Target, a STAS domain-containing protein: MEIRTLFDEVPYEFALEGRLDTNTAPQLEDFVGDLYAQAVSDIVVDMKKCDFVSSAGLRVIVAMQKRASSSNGSLVFRHVQDEVMDVFQMTGFDKILTFV

Starting nanobody: QVQLVETGGGLVQTGGSLRLSCKASGRTSSIAIMGWFRQAPGKERDFVAKISRRDGSTTYADSVKGRFTISRDNASNMVYLLMNNLKPEDTAVYYCAASAFRFDWDDDEDWYLYWGQGTQVTVSS

Modelled complex:
Amino acid sequence: MEIRTLFDEVPYEFALEGRLDTNTAPQLEDFVGDLYAQAVSDIVVDMKKCDFVSSAGLRVIVAMQKRASSSNGSLVFRHVQDEVMDVFQMTGFDKILTFV
Amino acid sequence: QVQLVETGGGLVQTGGSLRLSCKASGRTSSIAIMGWFRQAPGKERDFVAKISRRDGSTTYADSVKGRFTISRDNASNMVYLLMNNLKPEDTAVYYCAASAFRFDWDDDEDWYLYWGQGTQVTVSS
Repeated sequence: MEIRTLFDEVPYEFALEGRLDTNTAPQLEDFVGDLYAQAVSDIVVDMKKCDFVSSAGLRVIVAMQKRASSSNGSLVFRHVQDEVMDVFQMTGFDKILTFV
Repeated sequence: QVQLVETGGGLVQTGGSLRLSCKASGRTSSIAIMGWFRQAPGKERDFVAKISRRDGSTTYADSVKGRFTISRDNASNMVYLLMNNLKPEDTAVYYCAASAFRFDWDDDEDWYLYWGQGTQVTVSS
């Protein structure tokens, strides 16, 4: 999975490219951990090229949402593919996450 | 978006009973599961019980099965934990928690987005 920075100011925007699964979820966790250490509080995630999210990936997304809520920041997802949106809807993430 | 407030904690003797209550307010229609966790001094926070708002199904930690009962009142947005036959090892801060997710892959606290401030339960010998 590739994580590609699209905009590095406010909001900080990055793209996920590939699969967010058990093997790649730690990569996302480390990446956003570095952003949080830099006091980034407003994040946009572009998912145009992300075609799969596993439970391991969803766990990282939950942690990101918890951080956004506790820091009075924002977390927004863009260009979610139909298959991934189906997963969000089945799991209830569609009621919690913000999409544009 | 969801606030949880626990009540009913206190001091009780071994073998006694307590009923904890948790009231949910705010965007409560987004809650799919409510549960209880507890944290004893010097220990990690552990799962106690959960109940589904949709069908009322329940899951209990092995350490409390047969002694504790979780129940709900969806109309009032309440969840209860009836704790019978209390033991000194049940001494902990008890937290009400809520999850918006329609499933719970495990009893891990990571899936719970909303938490109360906790209520102390102390069981004296």

All structures and outcomes here were computed rather than measured, so every effect on binding is a prediction.

## Mutant 1: S30D+A100F

In the starting binder, S30 in CDR1 had no steady contact with the target, while A100 in CDR3 lay against target I96. The double mutant ranked better and became the best design so far.

D30 rested against target K95 and formed a salt bridge with it, and F100 kept the contact with I96. Nearby, binder R27 gained a hydrogen bond to the K95 backbone and F101 reached target G92, although R102 stopped packing against target T91. Both charge pairing and a larger hydrophobic surface may have helped, but this mutant did not separate them.

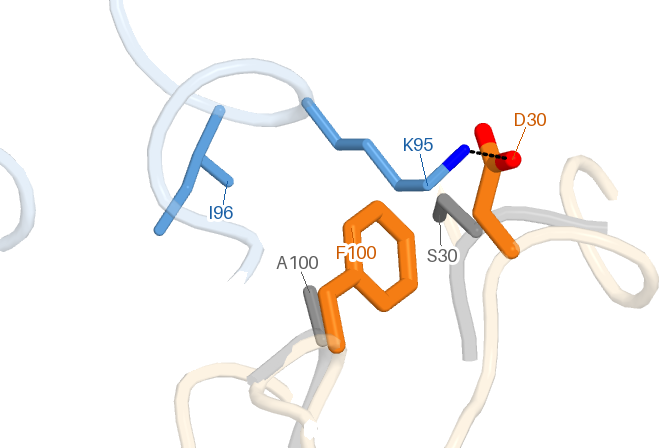
S30D and A100F beside target K95 and I96, with old side chains in gray, new ones in orange and target residues in blue. Each close-up shows one of several predicted models, with close polar atoms joined by dashes; the description keeps to bonds found in a majority of the models.

## Mutant 2: F101D

The ring of F101, in CDR3, sat among target V62, G92, F93 and I96. Replacing it with aspartate brought a large predicted loss, and F101 stayed.

The mutant could not be placed reliably on the target. A carboxylate in this nonpolar patch would probably have had to shed water without finding a compensating partner.

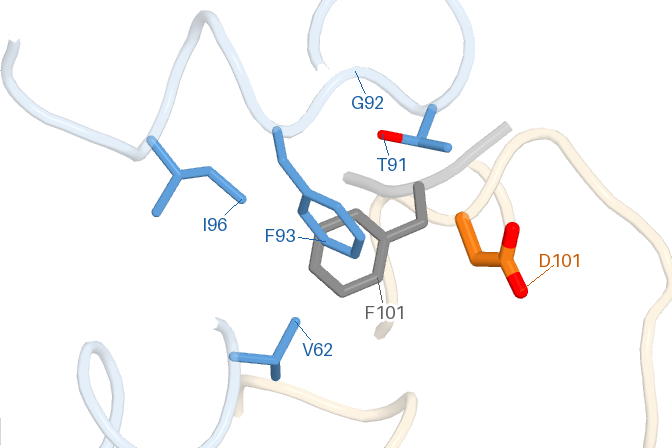
F101D with target V62, T91, G92, F93 and I96.

## Mutant 3: D110N+L113A+Y114S

Further along CDR3, D110 formed a salt bridge with target R59 and a backbone hydrogen bond to K66. Binder L113 touched target K66 and I96, whereas Y114 had no regular partner. The triple mutant ranked far worse and was dropped.

No dependable model of the complex emerged. Removing the charge opposite R59 and shortening a hydrophobic side chain were both plausible causes, and Y114S might also have disturbed the loop's shape.

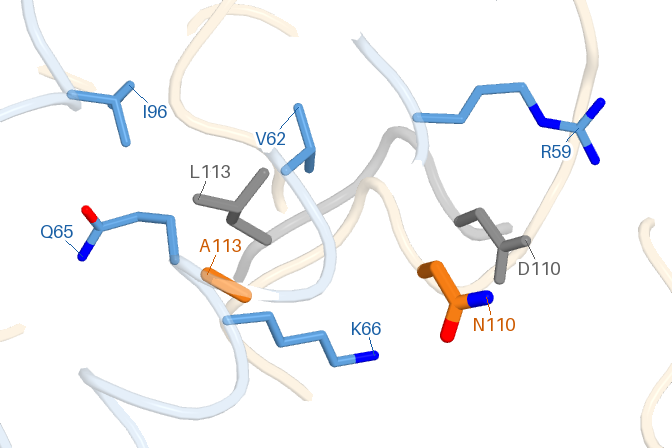
D110N and L113A with target R59, V62, Q65, K66 and I96.

## Mutant 4: F101L

Leucine replaced the binder phenylalanine that contacted target V62, G92, F93 and I96. This mutation was expected to enhance affinity greatly, and it joined S30D+A100F in the best design so far.

L101 touched the same target residues, and neighboring R102 again packed against target T91. Such similar contacts did not explain the size of the gain. Leucine may have preserved the hydrophobic character that aspartate lacked while fitting the patch more comfortably than a rigid ring.

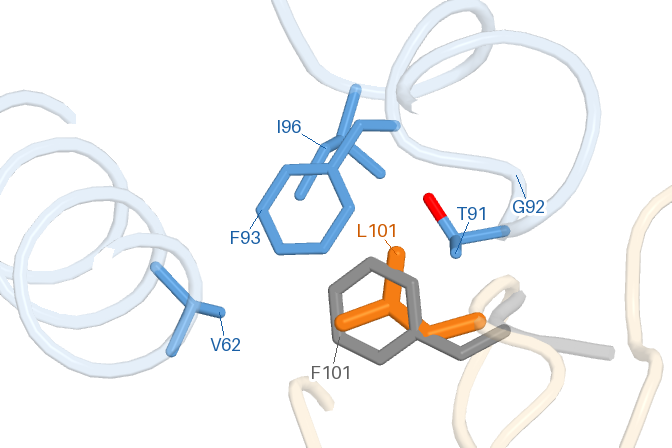
F101L among target V62, T91, G92, F93 and I96.

## Mutant 5: Y112G

Y112 in CDR3 engaged the target through a backbone hydrogen bond to K66. Glycine at this position was predicted to be severely damaging and was not kept.

The binding arrangement became uncertain. Glycine retains the backbone atoms needed for the bond, so the likely cost was indirect: losing the ring and adding flexibility may have unsettled the loop that presented those atoms.

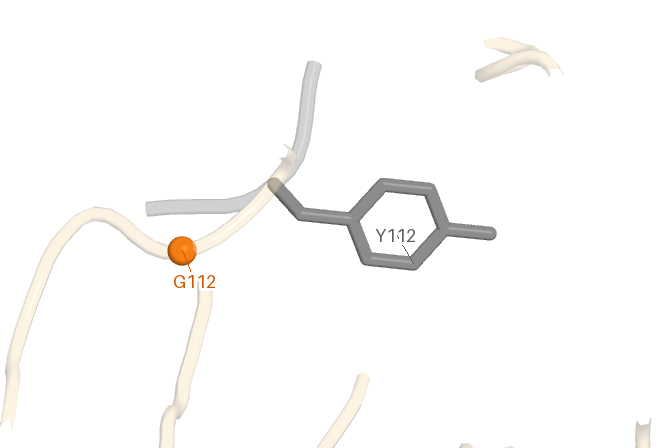
Y112G, with no target residue near enough to be drawn.

## Mutant 6: E109S

E109, in the acidic stretch of CDR3, only grazed target K66. Serine was predicted to be tolerated, ranking about the same, and the best design so far retained glutamate.

S109 made equally marginal contact with K66. The negative charge apparently contributed little here, since lying near a lysine had not produced a salt bridge.

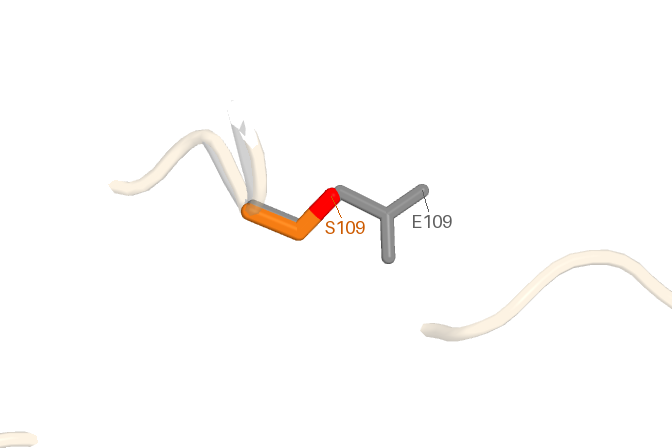
E109S, shown without target residues because none lay close enough.

## Mutant 7: R102P+W105F+D106L

Binder R102 hydrogen-bonded to the backbones of target Q89 and M90, lay near the similarly charged K95, and met T91 through both packing and a backbone-to-backbone hydrogen bond. Also in CDR3, W105 touched target S55 and D106 formed a salt bridge with R59. Changing all three produced a large predicted loss, and none was carried forward.

The modeled complex was too uncertain to reveal new contacts. Proline lacks a backbone NH, phenylalanine is smaller than tryptophan, and leucine cannot pair with a charge, so any of them could have contributed.

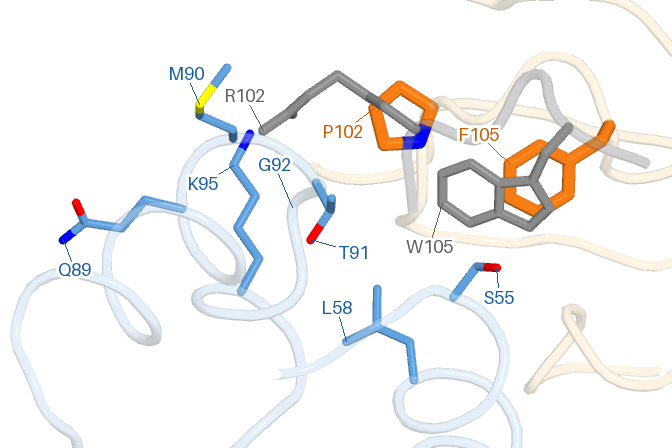
R102P and W105F with target S55, L58, Q89, M90, T91 and K95.

## Mutant 8: R102Q

This mutation neutralized the CDR3 arginine that bonded to target Q89, M90 and T91 and sat near K95. Affinity was expected to be essentially unchanged, and R102 remained.

Q102 kept the backbone-to-backbone bond with T91 but lost arginine's other contacts, and binder L113 drew away from target I96. Relief of repulsion from K95 may have offset these losses, or the arginine side chain may simply have mattered little.

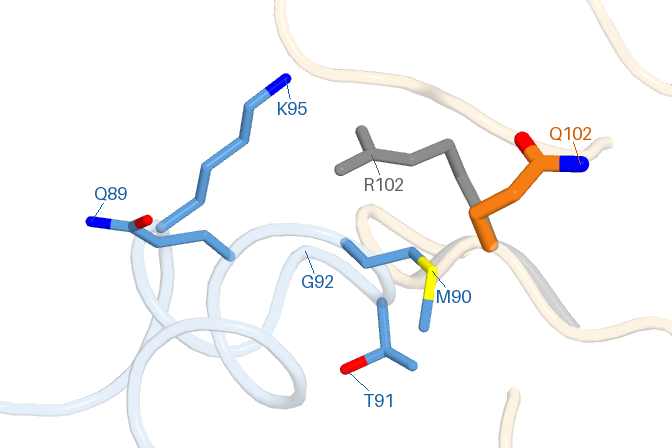
R102Q alongside target Q89, M90, T91, G92 and K95.

## Mutant 9: D30H+Y112V+L113I

In CDR1, D30 was salt-bridged to target K95. In CDR3, the Y112 backbone bonded to target K66 and L113 leaned on I96. The combination ranked far worse than the best design so far and was discarded.

It had no credible placement on the target. Histidine removed the negative charge facing K95, while the β-branched valine and isoleucine might have strained the end of CDR3. Their individual effects remained unresolved.

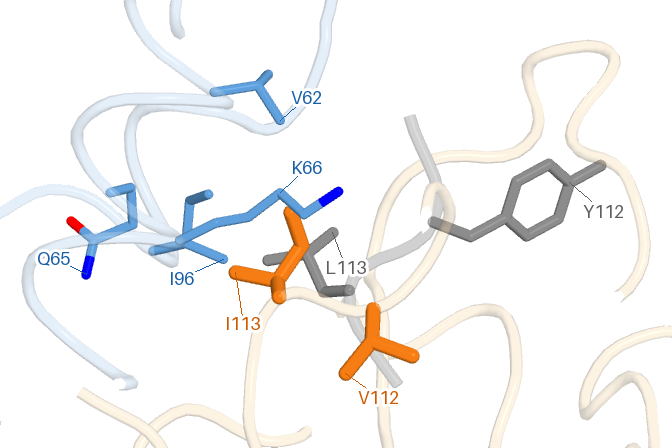
Y112V and L113I with target V62, Q65, K66 and I96.

## Mutant 10: R102P

Proline was now introduced alone in place of binder R102, which bonded to the backbones of target Q89, M90 and T91. It was expected to reduce affinity sharply and was not adopted.

P102 still packed against T91, but the hydrogen bonds disappeared, as did the packing of binder D30 against target K95. Glutamine had given up the Q89 and M90 bonds at no evident cost. The comparison therefore pointed to the backbone bond with T91, which proline cannot donate, perhaps compounded by its restricted geometry.

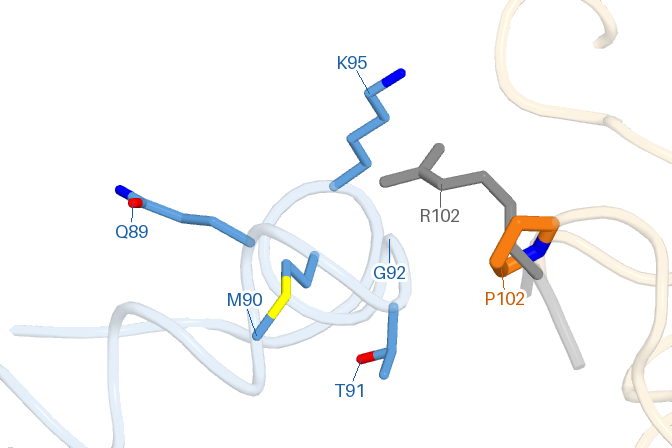
R102P next to target Q89, M90, T91, G92 and K95.

## Mutant 11: D30N

Binder D30, which lay against target K95 and paired with its charge, became the similarly sized but neutral asparagine. The mutant ranked worse, so aspartate was retained.

N30 still touched K95, but the salt bridge was gone, along with the hydrogen bond from binder R27 to the K95 backbone. This suggested that the negative charge was useful in itself and helped hold CDR1 against the target.

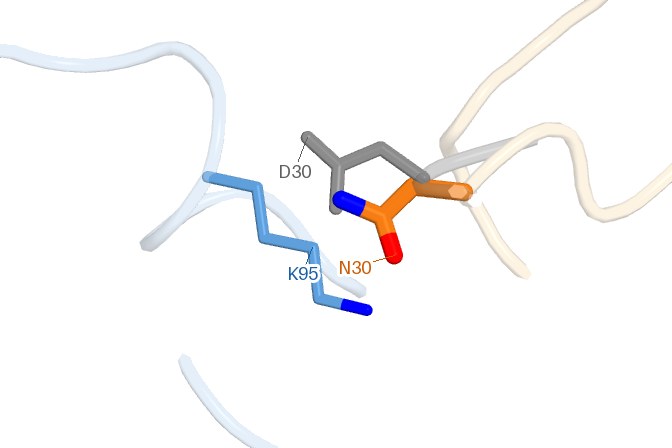
D30N facing target K95.

## Mutant 12: L101S+R102L+D110M

Within CDR3, L101 occupied the target's nonpolar patch, R102 bonded to the target backbone from Q89 to T91, and D110 engaged target R59 and K66. Together, the replacements were predicted to be highly damaging, leaving the best design so far unchanged.

New contacts could not be assigned with confidence. A small polar serine probably suited the patch poorly, and methionine could not sustain the salt bridge to R59, but no single mutation could be blamed.

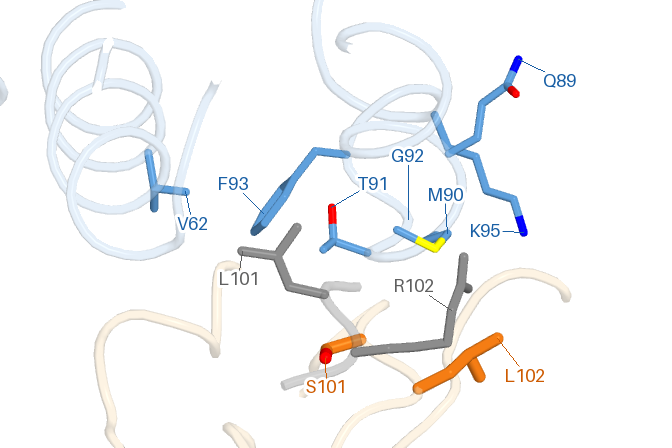
L101S and R102L with target V62, Q89, M90, T91, F93 and K95.

## Mutant 13: F103I

F103 in CDR3 had touched target T91 in the starting design but by now had no persistent target contact. Isoleucine gave a predicted gain and was carried forward.

I103 had no steady partner on the target either, so contacts did not account for the result. An effect on the loop's own conformation was one possibility.

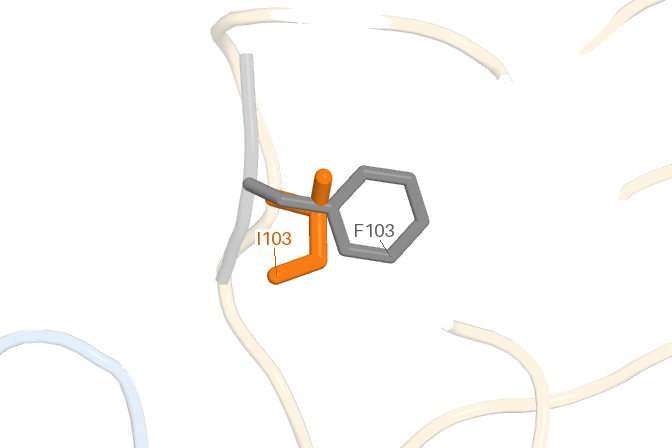
F103I, with no target residue within drawing distance.

## Mutant 14: R53W+S99T+R102I

Neither R53 in CDR2 nor S99 in CDR3 consistently touched the target. Binder R102 still bonded to target Q89, M90 and T91, close to K95. The mutant ranked better, and all three mutations entered the best design so far.

I102 preserved both the packing and the backbone bond with T91, and binder L101 regained a contact with target V62 that had lapsed. W53 and T99 made no steady target contacts. Isoleucine may have removed repulsion from K95 while retaining packing that glutamine had lost, although indirect effects of the other mutations could equally have produced the gain.

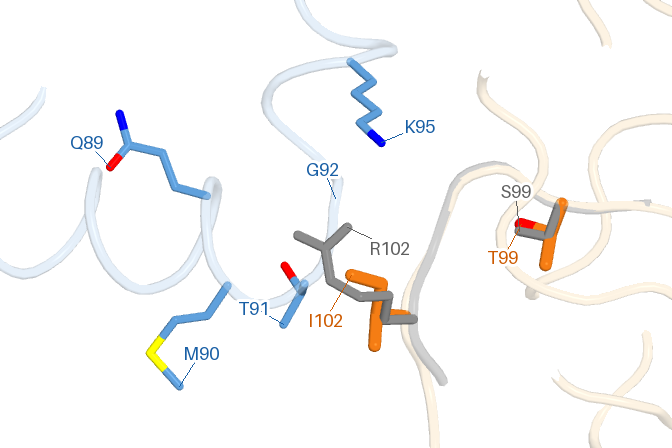
S99T and R102I with target Q89, M90, T91, G92 and K95.

## Mutant 15: I102P

The binder's new I102 rested on target T91 and shared a backbone hydrogen bond with it. A large predicted loss followed its replacement by proline, and isoleucine stayed.

P102 kept the packing but not the bond. Binder L101 also lost target V62, and W105 lost S55 and L58. As with R102P, the backbone link seemed important, here apparently helping to seat neighboring parts of CDR3.

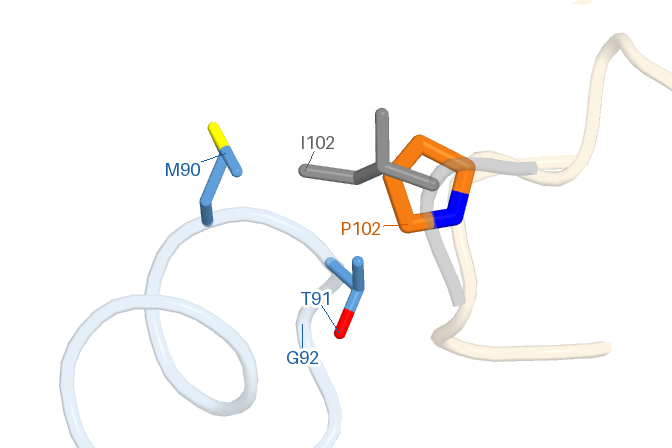
I102P beside target M90, T91 and G92.

## Mutant 16: D30F+I102P+L113Y

At this stage binder D30 touched target K95 without a steady salt bridge, I102 was bonded to target T91, and L113 contacted target I96. The mutant ranked far worse and was set aside.

Its position on the target was unresolved. I102P alone had been enough for a large predicted loss, so little could be inferred about the two aromatic replacements.

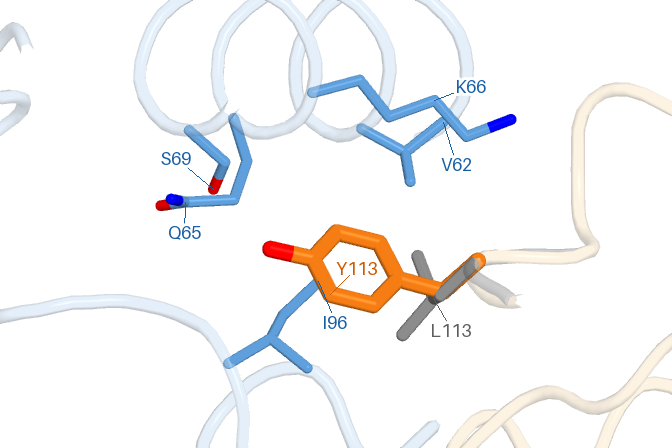
L113Y, overlaid on the earlier design's pose, with target V62, Q65, K66, S69 and I96.

## Mutant 17: F100A+D106G

Two CDR3 side chains were cut back: F100, which lay against target I96, and D106, which paired with target R59. Affinity was expected to fall steeply, and neither mutation was kept.

A100 only brushed target T91, G92, K95 and I96, and G106 had no lasting contact. Binder R27 and D30 lost their hold on K95, and L101 left V62. A new backbone bond from binder E109 to target K66 and contact between L113 and V62 did not compensate. Lost bulk, lost charge or both had probably shifted the binder.

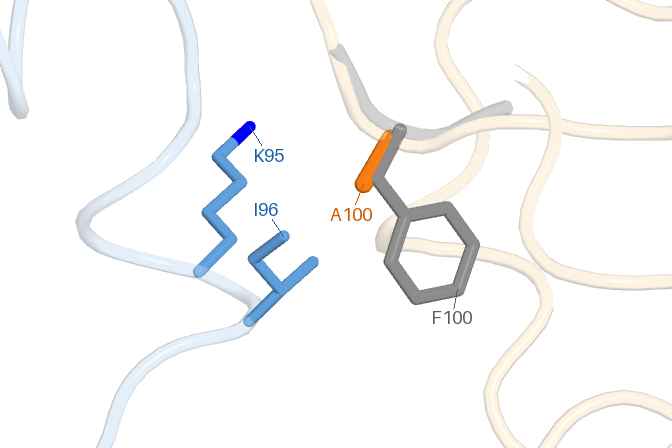
F100A near target K95 and I96.

## The final design

The best design overall was mutant 14, carrying S30D+R53W+S99T+A100F+F101L+R102I+F103I. It ranked far better than the starting nanobody, and its interface was modeled with confidence.

Final sequence: QVQLVETGGGLVQTGGSLRLSCKASGRTSDIAIMGWFRQAPGKERDFVAKISWRDGSTTYADSVKGRFTISRDNASNMVYLLMNNLKPEDTAVYYCAATFLIIDWDDDEDWYLYWGQGTQVTVSS

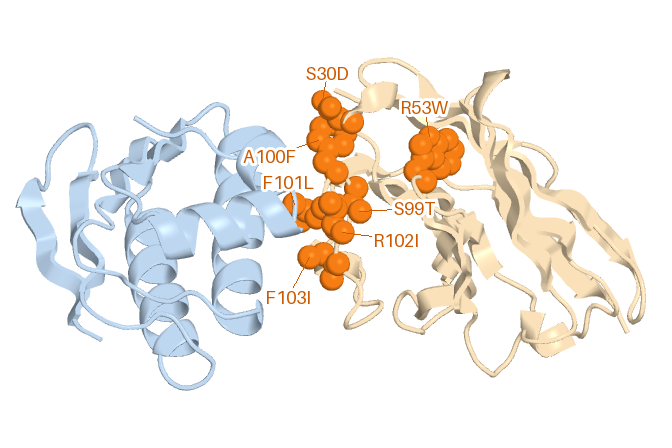
The final complex, with the target in pale blue, the binder in pale orange and side chains changed from the start as orange spheres.

## What the predictions favored

The predictions favored a hydrophobic CDR3 surface against the target's helices. Binder L101 covered target V62, G92, F93 and I96, where leucine ranked far above phenylalanine and aspartate far below. Binder F100 and L113 also met I96, while W105 and W111 covered the area around target L58. Position 102 needed a backbone able to bond with target T91, with arginine, glutamine and isoleucine all accommodated.

Around this center, acidic side chains complemented the target's positive charges. Binder D106, D108 and D110 paired with R59, although none was tested alone. Aspartate was preferred to asparagine at binder position 30, beside target K95, even though that salt bridge did not persist in the final model. Tyrosine at 112 and isoleucine at 103 were also favored, possibly for loop shape, while the charge at 109 appeared dispensable.

The clearest things to avoid were a charge at 101, proline at 102 and glycine at 112. Every combination that removed an acidic partner of R59 also ranked far worse.